The starting design is an antibody Fv against an amino acid-binding protein.

Target sequence: MNIESITKVTQDIVLEGNKPAKEVAQTIGKPYSTLLREINPFDDNAKLGAGTLMDILKATNEVRPLEYIAQCIGYTLKPRVN

Starting design: VH: QVQLQESGPGLVKPSETLSLTCTVSGFSMELSGLHWVRQAPGKGLEWLGVINDDGQTRYNTPFTSRLTISVDTSKNQFSLKLSSVTAADTAVYYCARNALAGEFHWGQGTLVTVSS VL: EIVLTQSPDFQSVTPKEKVTITCRASQSVVFSLHWYQQKPDQSPKLLIKHASELLSGIPSRFSGSGSGTDFTLTINSLEAEDAATYYCQQDSTMRYTFGQGTKLEIK

Folding the sequences together gives this model.
Amino acid sequence: MNIESITKVTQDIVLEGNKPAKEVAQTIGKPYSTLLREINPFDDNAKLGAGTLMDILKATNEVRPLEYIAQCIGYTLKPRVN
Amino acid sequence: QVQLQESGPGLVKPSETLSLTCTVSGFSMELSGLHWVRQAPGKGLEWLGVINDDGQTRYNTPFTSRLTISVDTSKNQFSLKLSSVTAADTAVYYCARNALAGEFHWGQGTLVTVSS
Amino acid sequence: EIVLTQSPDFQSVTPKEKVTITCRASQSVVFSLHWYQQKPDQSPKLLIKHASELLSGIPSRFSGSGSGTDFTLTINSLEAEDAATYYCQQDSTMRYTFGQGTKLEIK
């Protein structure tokens, strides 16, 4: 597992979600061009911060990037019980 | 509606360069992953590479010395050049676009035969 | 490079029976594993994305499971139209790979 994988999966949920990516940027309070740069998996110097990642997870209601991180360190996620 | 169309010669001589163009219609290429995939007759699918609208690429490792993918966003086109071809490069070549992660929109494919 | 190895390469199956196809990745792809169906002279068709998410319009007899390195495609009750070649595909990085394929035929 490497940072490209985490960045790639994060880009996927931003593009894949039921919200346009511009709306995700607005929701998390970042300029659209800044969001695109931070989630670009082609950029070896991409700087996706933990705070931005958390904001993206909340805005998209997706957990896959977090599951990637958990599995890299030997854990799996369980949803909170209703 | 997004459509992809491959074009180029169907016959290429050994040692020459295979050159294909994919024309994408119905959208802007922003954030699109634009892929080439091939399938030799009777064989499996083989991913060749990907390009984004900024021209950044990733290639399948065996092809890094022979493969060039390029994009012209003003024409909604991206292209494949594969140098020094042999009979092993005979295949149906597909262009494809990520609409969403894991979800490709595929062209219909074009057969390229490498033969004298 | 991430290598995907499918099993079996070929299977002949009686209609209505359950079919299981496996895909093993050479390193973890977490959930970035997708299943395609391809019939002769057609482009591949996506069945399942992210290991287990069935696409709209795909019959419920198809299901997927697994994470990390070991994945399974299941056809619960095989229909005649399910005769095809099936591929797993991974996109955990920007370097994509396909499994070698599994051909299913009707007995």

Nothing here rests on measurement; every structure and outcome is predicted. Binder residues carry H: or L: for the heavy or light chain, target residues have no prefix, and numbering runs sequentially along each chain.

The Fv sits across several helices and a loop. In the loop, F42 is surrounded by H:V50, H:N52, H:Q56, H:R58 and L:M94, while H:R58 also forms salt bridges with E4 and D44. On the helices, H:L31 rests against L15 and L36, and L:D91 pairs with K8, close to the like charge of D12. CDR-L1 lies along E67, Y68 and Q71, and L:H50 meets R64.

Each mutant is compared with its parent, the best design up to that point.

## Mutant 1: H:R58 and H:L100

The predicted affinity of the H:R58->K, H:L100->G mutant comes out ahead of the parent's. Lysine keeps the E4 salt bridge and F42 packing, but gives up D44 and the hydrogen bond to the F42 backbone. Glycine, like leucine, only grazes L15 and E16. Elsewhere, hydrogen bonds appear from H:E30 to Y32 and from the H:A101 backbone to E16, so glycine may let CDR-H3 settle better. Both changes carry forward.

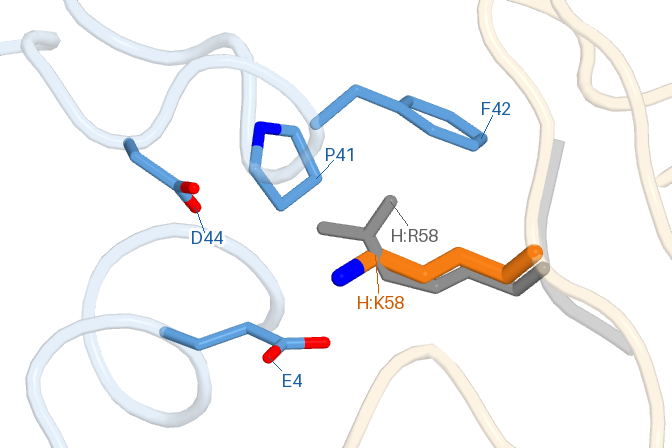
H:R58->K beside E4, P41, F42 and D44, with the old side chain gray, the new one orange and target residues blue. Here and below, any dashes link polar atoms that lie close in one sampled model; a bond that most other predictions lack is treated as absent in the text.

## Mutant 2: H:K58 and H:G100

By the model's reckoning, H:K58->H with H:G100->N makes a far weaker binder than the parent. No reliable pose emerges. Histidine is shorter and mostly neutral, so it would probably lose lysine's salt bridge to E4, and asparagine may restrict CDR-H3. The parent stays.

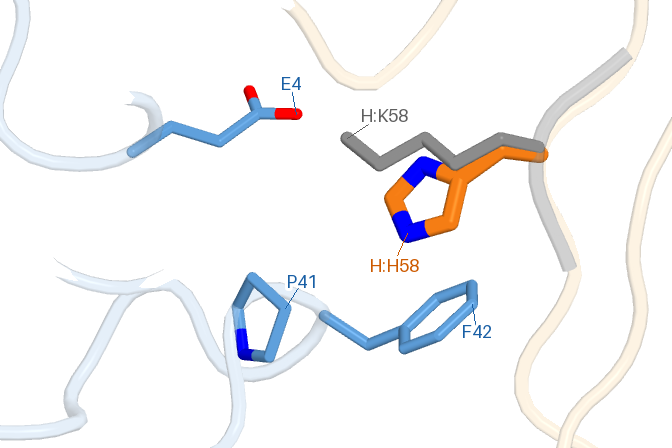
H:K58->H laid onto the parent's pose, near E4, P41 and F42.

## Mutant 3: H:Q56 and L:T93

Computed affinity following H:Q56->I and L:T93->H turns out lower. Isoleucine keeps F42 and reaches D43, but cannot make glutamine's hydrogen bond to N40. Histidine brushes only S5, where threonine also skimmed E4 and K8. In addition, L:D91 loses its backbone hydrogen bond to K8, and H:D54 approaches the like charge of D43. The cost could arise in either chain, and neither change is kept.

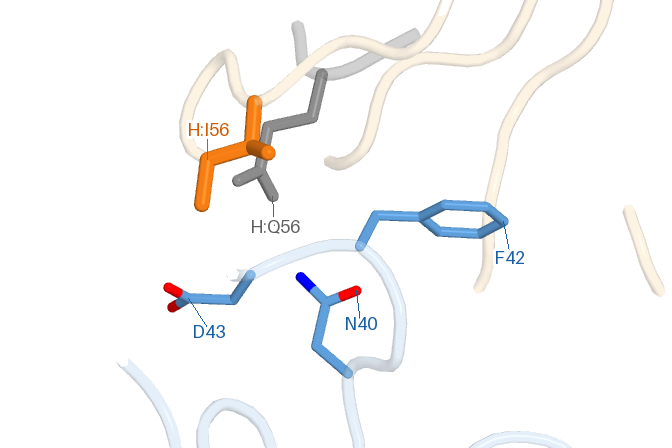
H:Q56->I with N40, F42 and D43.

## Mutant 4: L:V30 and L:S32

For L:V30->Y with L:S32->E, the predicted consequence for complex formation is a loss. Tyrosine retains valine's contacts with Y68 and Q71 and adds C72. Glutamate, however, gives up serine's hydrogen bond to Y68 and puts a negative charge near D12, which makes it the likelier cause. The parent is retained.

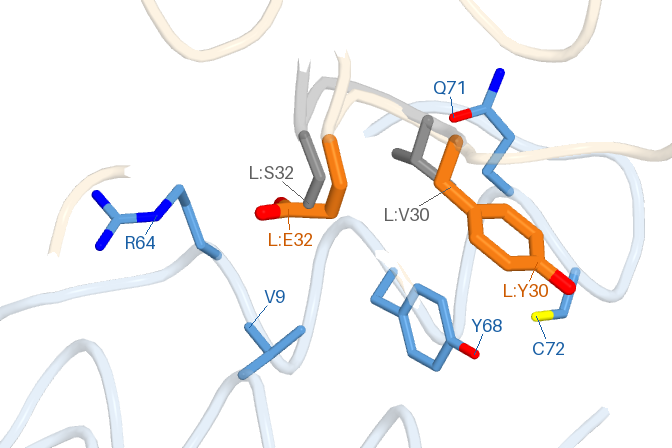
L:V30->Y and L:S32->E among V9, R64, Y68, Q71 and C72.

## Mutant 5: H:E30 and H:Q56

With H:E30->F and H:Q56->N applied, binding is expected to be reduced. Phenylalanine finds no stable partner in place of glutamate's hydrogen bond to Y32. Asparagine still lies against F42 but, one carbon shorter than glutamine, no longer bonds to N40. Either loss could matter, and both changes are dropped.

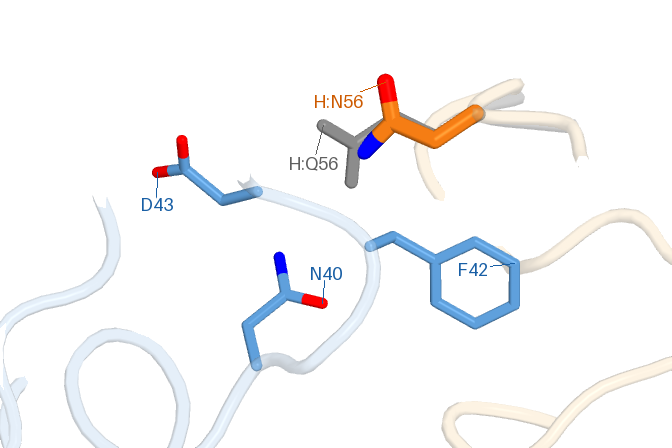
H:Q56->N next to N40, F42 and D43.

## Mutant 6: H:A99 and L:F31

The modelled effect of H:A99->Y and L:F31->Y on binding is favorable. Alanine hardly reaches L15, whereas H:Y99 packs against it, plausibly covering more hydrophobic surface. L:Y31 touches E67 more lightly than phenylalanine does. H:K58 also gains a salt bridge to D44, while L:Y96 leaves K8. The L15 contact is an attractive explanation, though not an isolated one. This mutant becomes the parent.

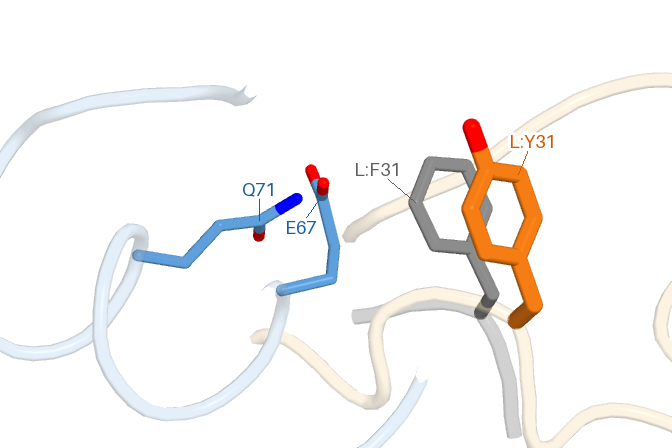
L:F31->Y beside E67 and Q71.

## Mutant 7: L:H50 and L:T93

Set against the parent, the L:H50->A, L:T93->Y mutant comes out far behind in predicted affinity. The model cannot place it with confidence. Alanine cannot reproduce histidine's hydrogen bond and packing with R64, and tyrosine may be too bulky where threonine just skirts E4, S5 and K8. Neither change carries forward.

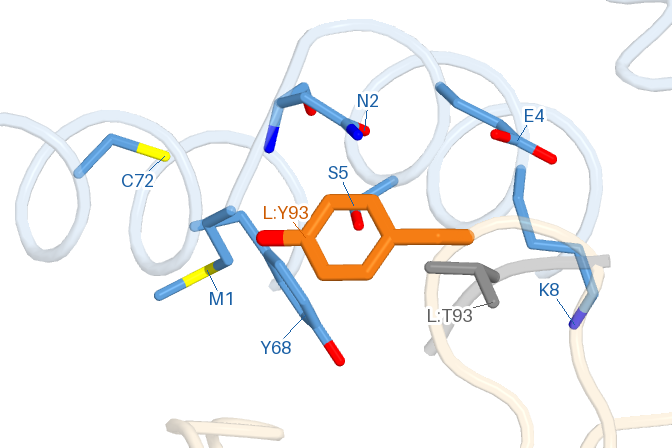
L:T93->Y superposed on the parent's pose, with nearby residues including E4, S5, K8 and Y68.

## Mutant 8: H:T57 and L:H50

The model rates the H:T57->L, L:H50->Q mutant a much weaker binder than the parent. Its pose is uncertain. H:T57 has only a glancing contact with F42, so suspicion falls on losing the histidine ring against R64, although leucine could also disturb CDR-H2. The parent stands.

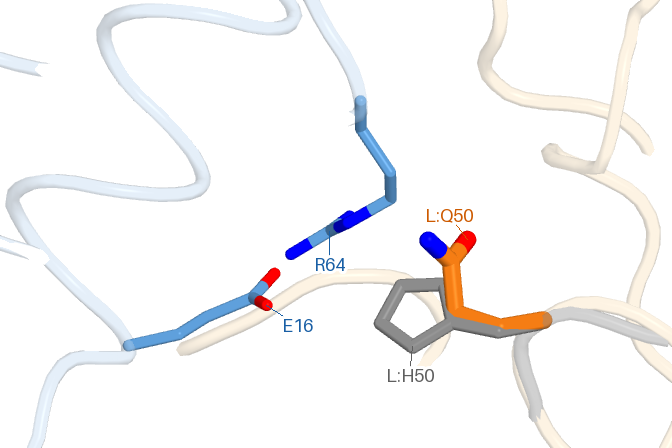
L:H50->Q laid onto the parent's pose, near E16 and R64.

## Mutant 9: H:A101 and L:S28

Predicted affinity after H:A101->G and L:S28->N turns out higher. Glycine keeps the backbone hydrogen bond to E16 and trades alanine's packing on D12 for a backbone hydrogen bond, perhaps because removing the methyl group allows a closer approach. Asparagine rests on M1 and hydrogen-bonds to Q71, both of which serine scarcely reaches. Either change may contribute, and both enter the parent.

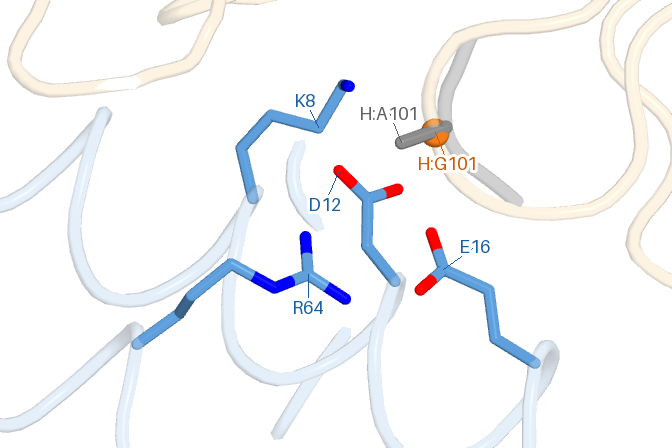
H:A101->G with K8, D12, E16 and R64.

## Mutant 10: L:V30 and L:M94

The computed consequence of L:V30->L and L:M94->I for complex formation is a large loss. Leucine keeps E67 and Y68 but exchanges Q71 for R64. Isoleucine holds only F42, whereas the longer, flexible methionine also spans K8 and P41. The hydrogen bonds from H:E30 to Y32 and H:G101 to D12 disappear too, suggesting a wider shift in the fit. Both changes are set aside.

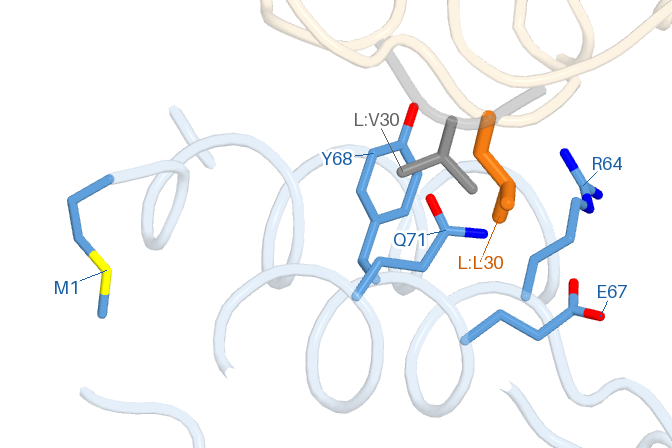
L:V30->L among M1, R64, E67, Y68 and Q71.

## Mutant 11: H:E30 and L:Y31

With H:E30->S and L:Y31->A in place, binding is predicted to be roughly maintained. Serine loses the hydrogen bond to Y32. L:Y31 lies against E67 in the current parent, while alanine merely brushes Y68. These contacts therefore seem dispensable, which hints that the N40 bond is the more important loss in mutant 5. The parent is unchanged.

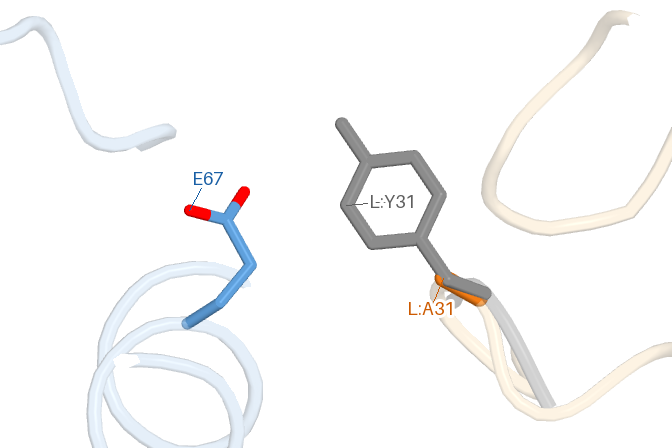
L:Y31->A beside E67.

## Mutant 12: H:N52 and L:V29

The predicted effect of H:N52->S and L:V29->Y on binding is strongly detrimental. There is no dependable pose to inspect. Serine would offer F42 less surface than asparagine does. L:V29 bonds to Y68 through its backbone, and a large ring here might distort the loop that presents that backbone. Neither change is kept.

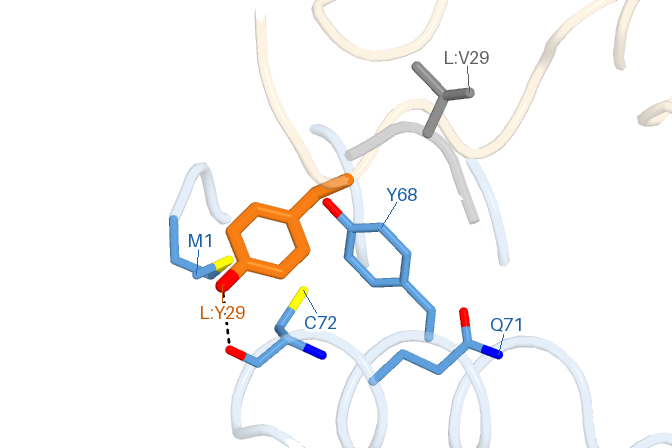
L:V29->Y with M1, Y68, Q71 and C72.

## Mutant 13: H:T57 and L:M94

In modelled affinity, the H:T57->I, L:M94->E mutant falls far behind the parent. It has no convincing placement on the target. Glutamate would put a charge where methionine lies against K8, P41 and F42, with acidic E4 nearby. That looks costlier than altering the peripheral H:T57, though the effects are not separated. The parent remains.

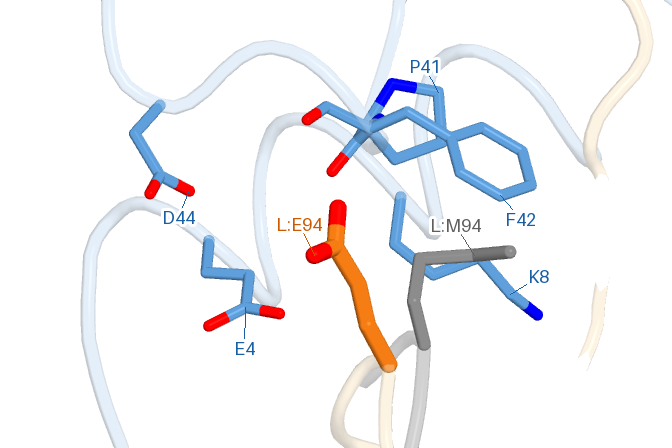
L:M94->E overlaid on the parent's pose, near E4, K8, P41, F42 and D44.

## Mutant 14: H:Y99 and H:G100

By the model's estimate, H:Y99->M with H:G100->K binds far more weakly than the parent. Methionine loses tyrosine's packing against L15 and only grazes E16. Lysine adds a hydrogen bond to the G17 backbone, but H:L31 comes off L15 and H:G101 loses its bond to D12. The new contact apparently cannot make up for poorer seating on this helix, and both changes are dropped.

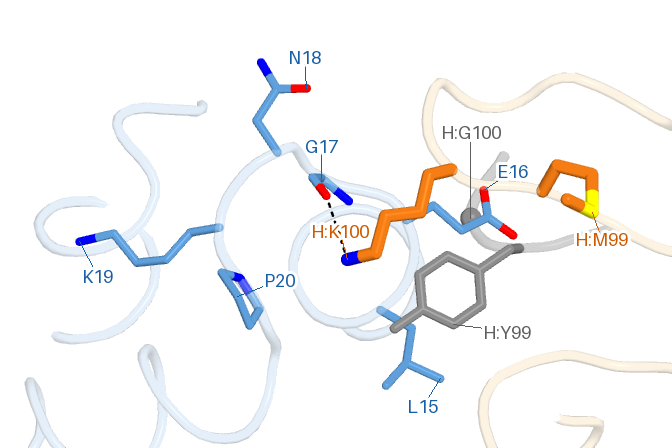
H:G100->K and H:Y99->M along target residues L15 to P20, with the parent laid onto the new pose.

## Mutant 15: H:V50 and L:M94

Following H:V50->W and L:M94->D, computed affinity turns out much lower. No trustworthy pose results. Both parent residues line the site that receives F42; tryptophan probably crowds it, while aspartate replaces a long nonpolar side chain with a short charged one. The parent is retained.

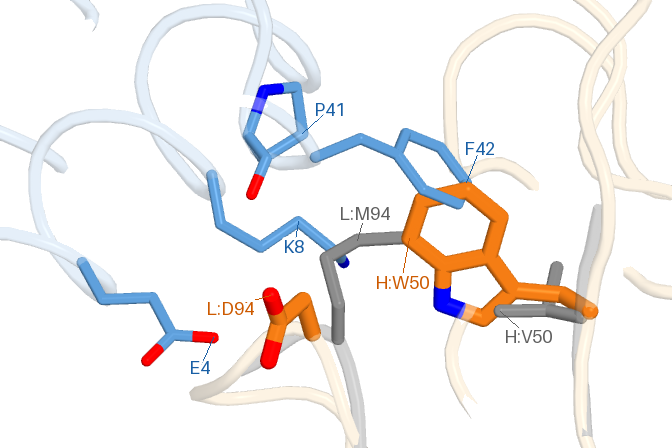
L:M94->D and H:V50->W laid onto the parent's pose, with E4, K8, P41 and F42.

## Mutant 16: H:Q56 and L:S92

For H:Q56->W with L:S92->N, the predicted result is a large loss in complex formation. The binding geometry is unresolved. Tryptophan is unlikely to preserve glutamine's bond to N40, and asparagine may not fit where serine sits against Y68 and bonds to S5 through its backbone. Neither change is adopted.

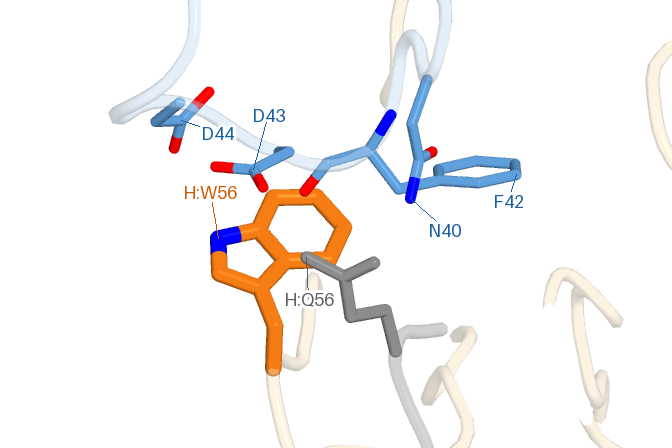
H:Q56->W beside N40, F42, D43 and D44.

## The resulting design

Mutant 9 is the best overall, with a confidently modelled interface and predicted binding far better than the start's. It carries H:R58->K, H:A99->Y, H:L100->G, H:A101->G, L:S28->N and L:F31->Y.

Final design: VH: QVQLQESGPGLVKPSETLSLTCTVSGFSMELSGLHWVRQAPGKGLEWLGVINDDGQTKYNTPFTSRLTISVDTSKNQFSLKLSSVTAADTAVYYCARNYGGGEFHWGQGTLVTVSS VL: EIVLTQSPDFQSVTPKEKVTITCRASQNVVYSLHWYQQKPDQSPKLLIKHASELLSGIPSRFSGSGSGTDFTLTINSLEAEDAATYYCQQDSTMRYTFGQGTKLEIK

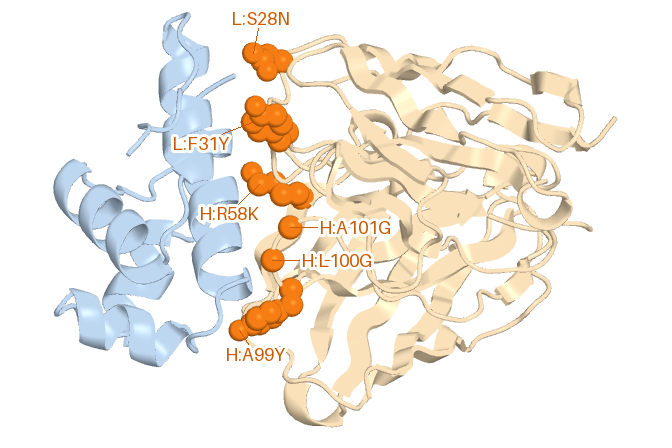
The whole final complex, with the target pale blue, the binder pale orange and side chains that differ from the start as orange spheres.

## What this target wants

Because the changes come in pairs, preferences at single positions are inferences. Around F42, the predictions favor compact H:V50 and H:N52, a flexible nonpolar L:M94, an amide long enough to reach N40 at H:Q56, and a positive H:K58 near E4 and D44. Along the helix bearing D12, L15 and E16, they favor H:L31 and aromatic H:Y99 against L15, with glycines H:G100 and H:G101 that seem to let the backbone meet the acids.

In the light chain, they favor L:N28 bonding to Q71, modest side chains around Y68 at L:V29, L:V30, L:S32 and L:S92, and the L:H50 ring against R64. L:D91 pairs with K8 but is never varied, while H:E30 and L:Y31 appear to tolerate smaller residues.

The predictions argue against acids at L:S32 or L:M94, extra bulk around F42, and long side chains in place of H:G100, even when the mutant picks up a new contact.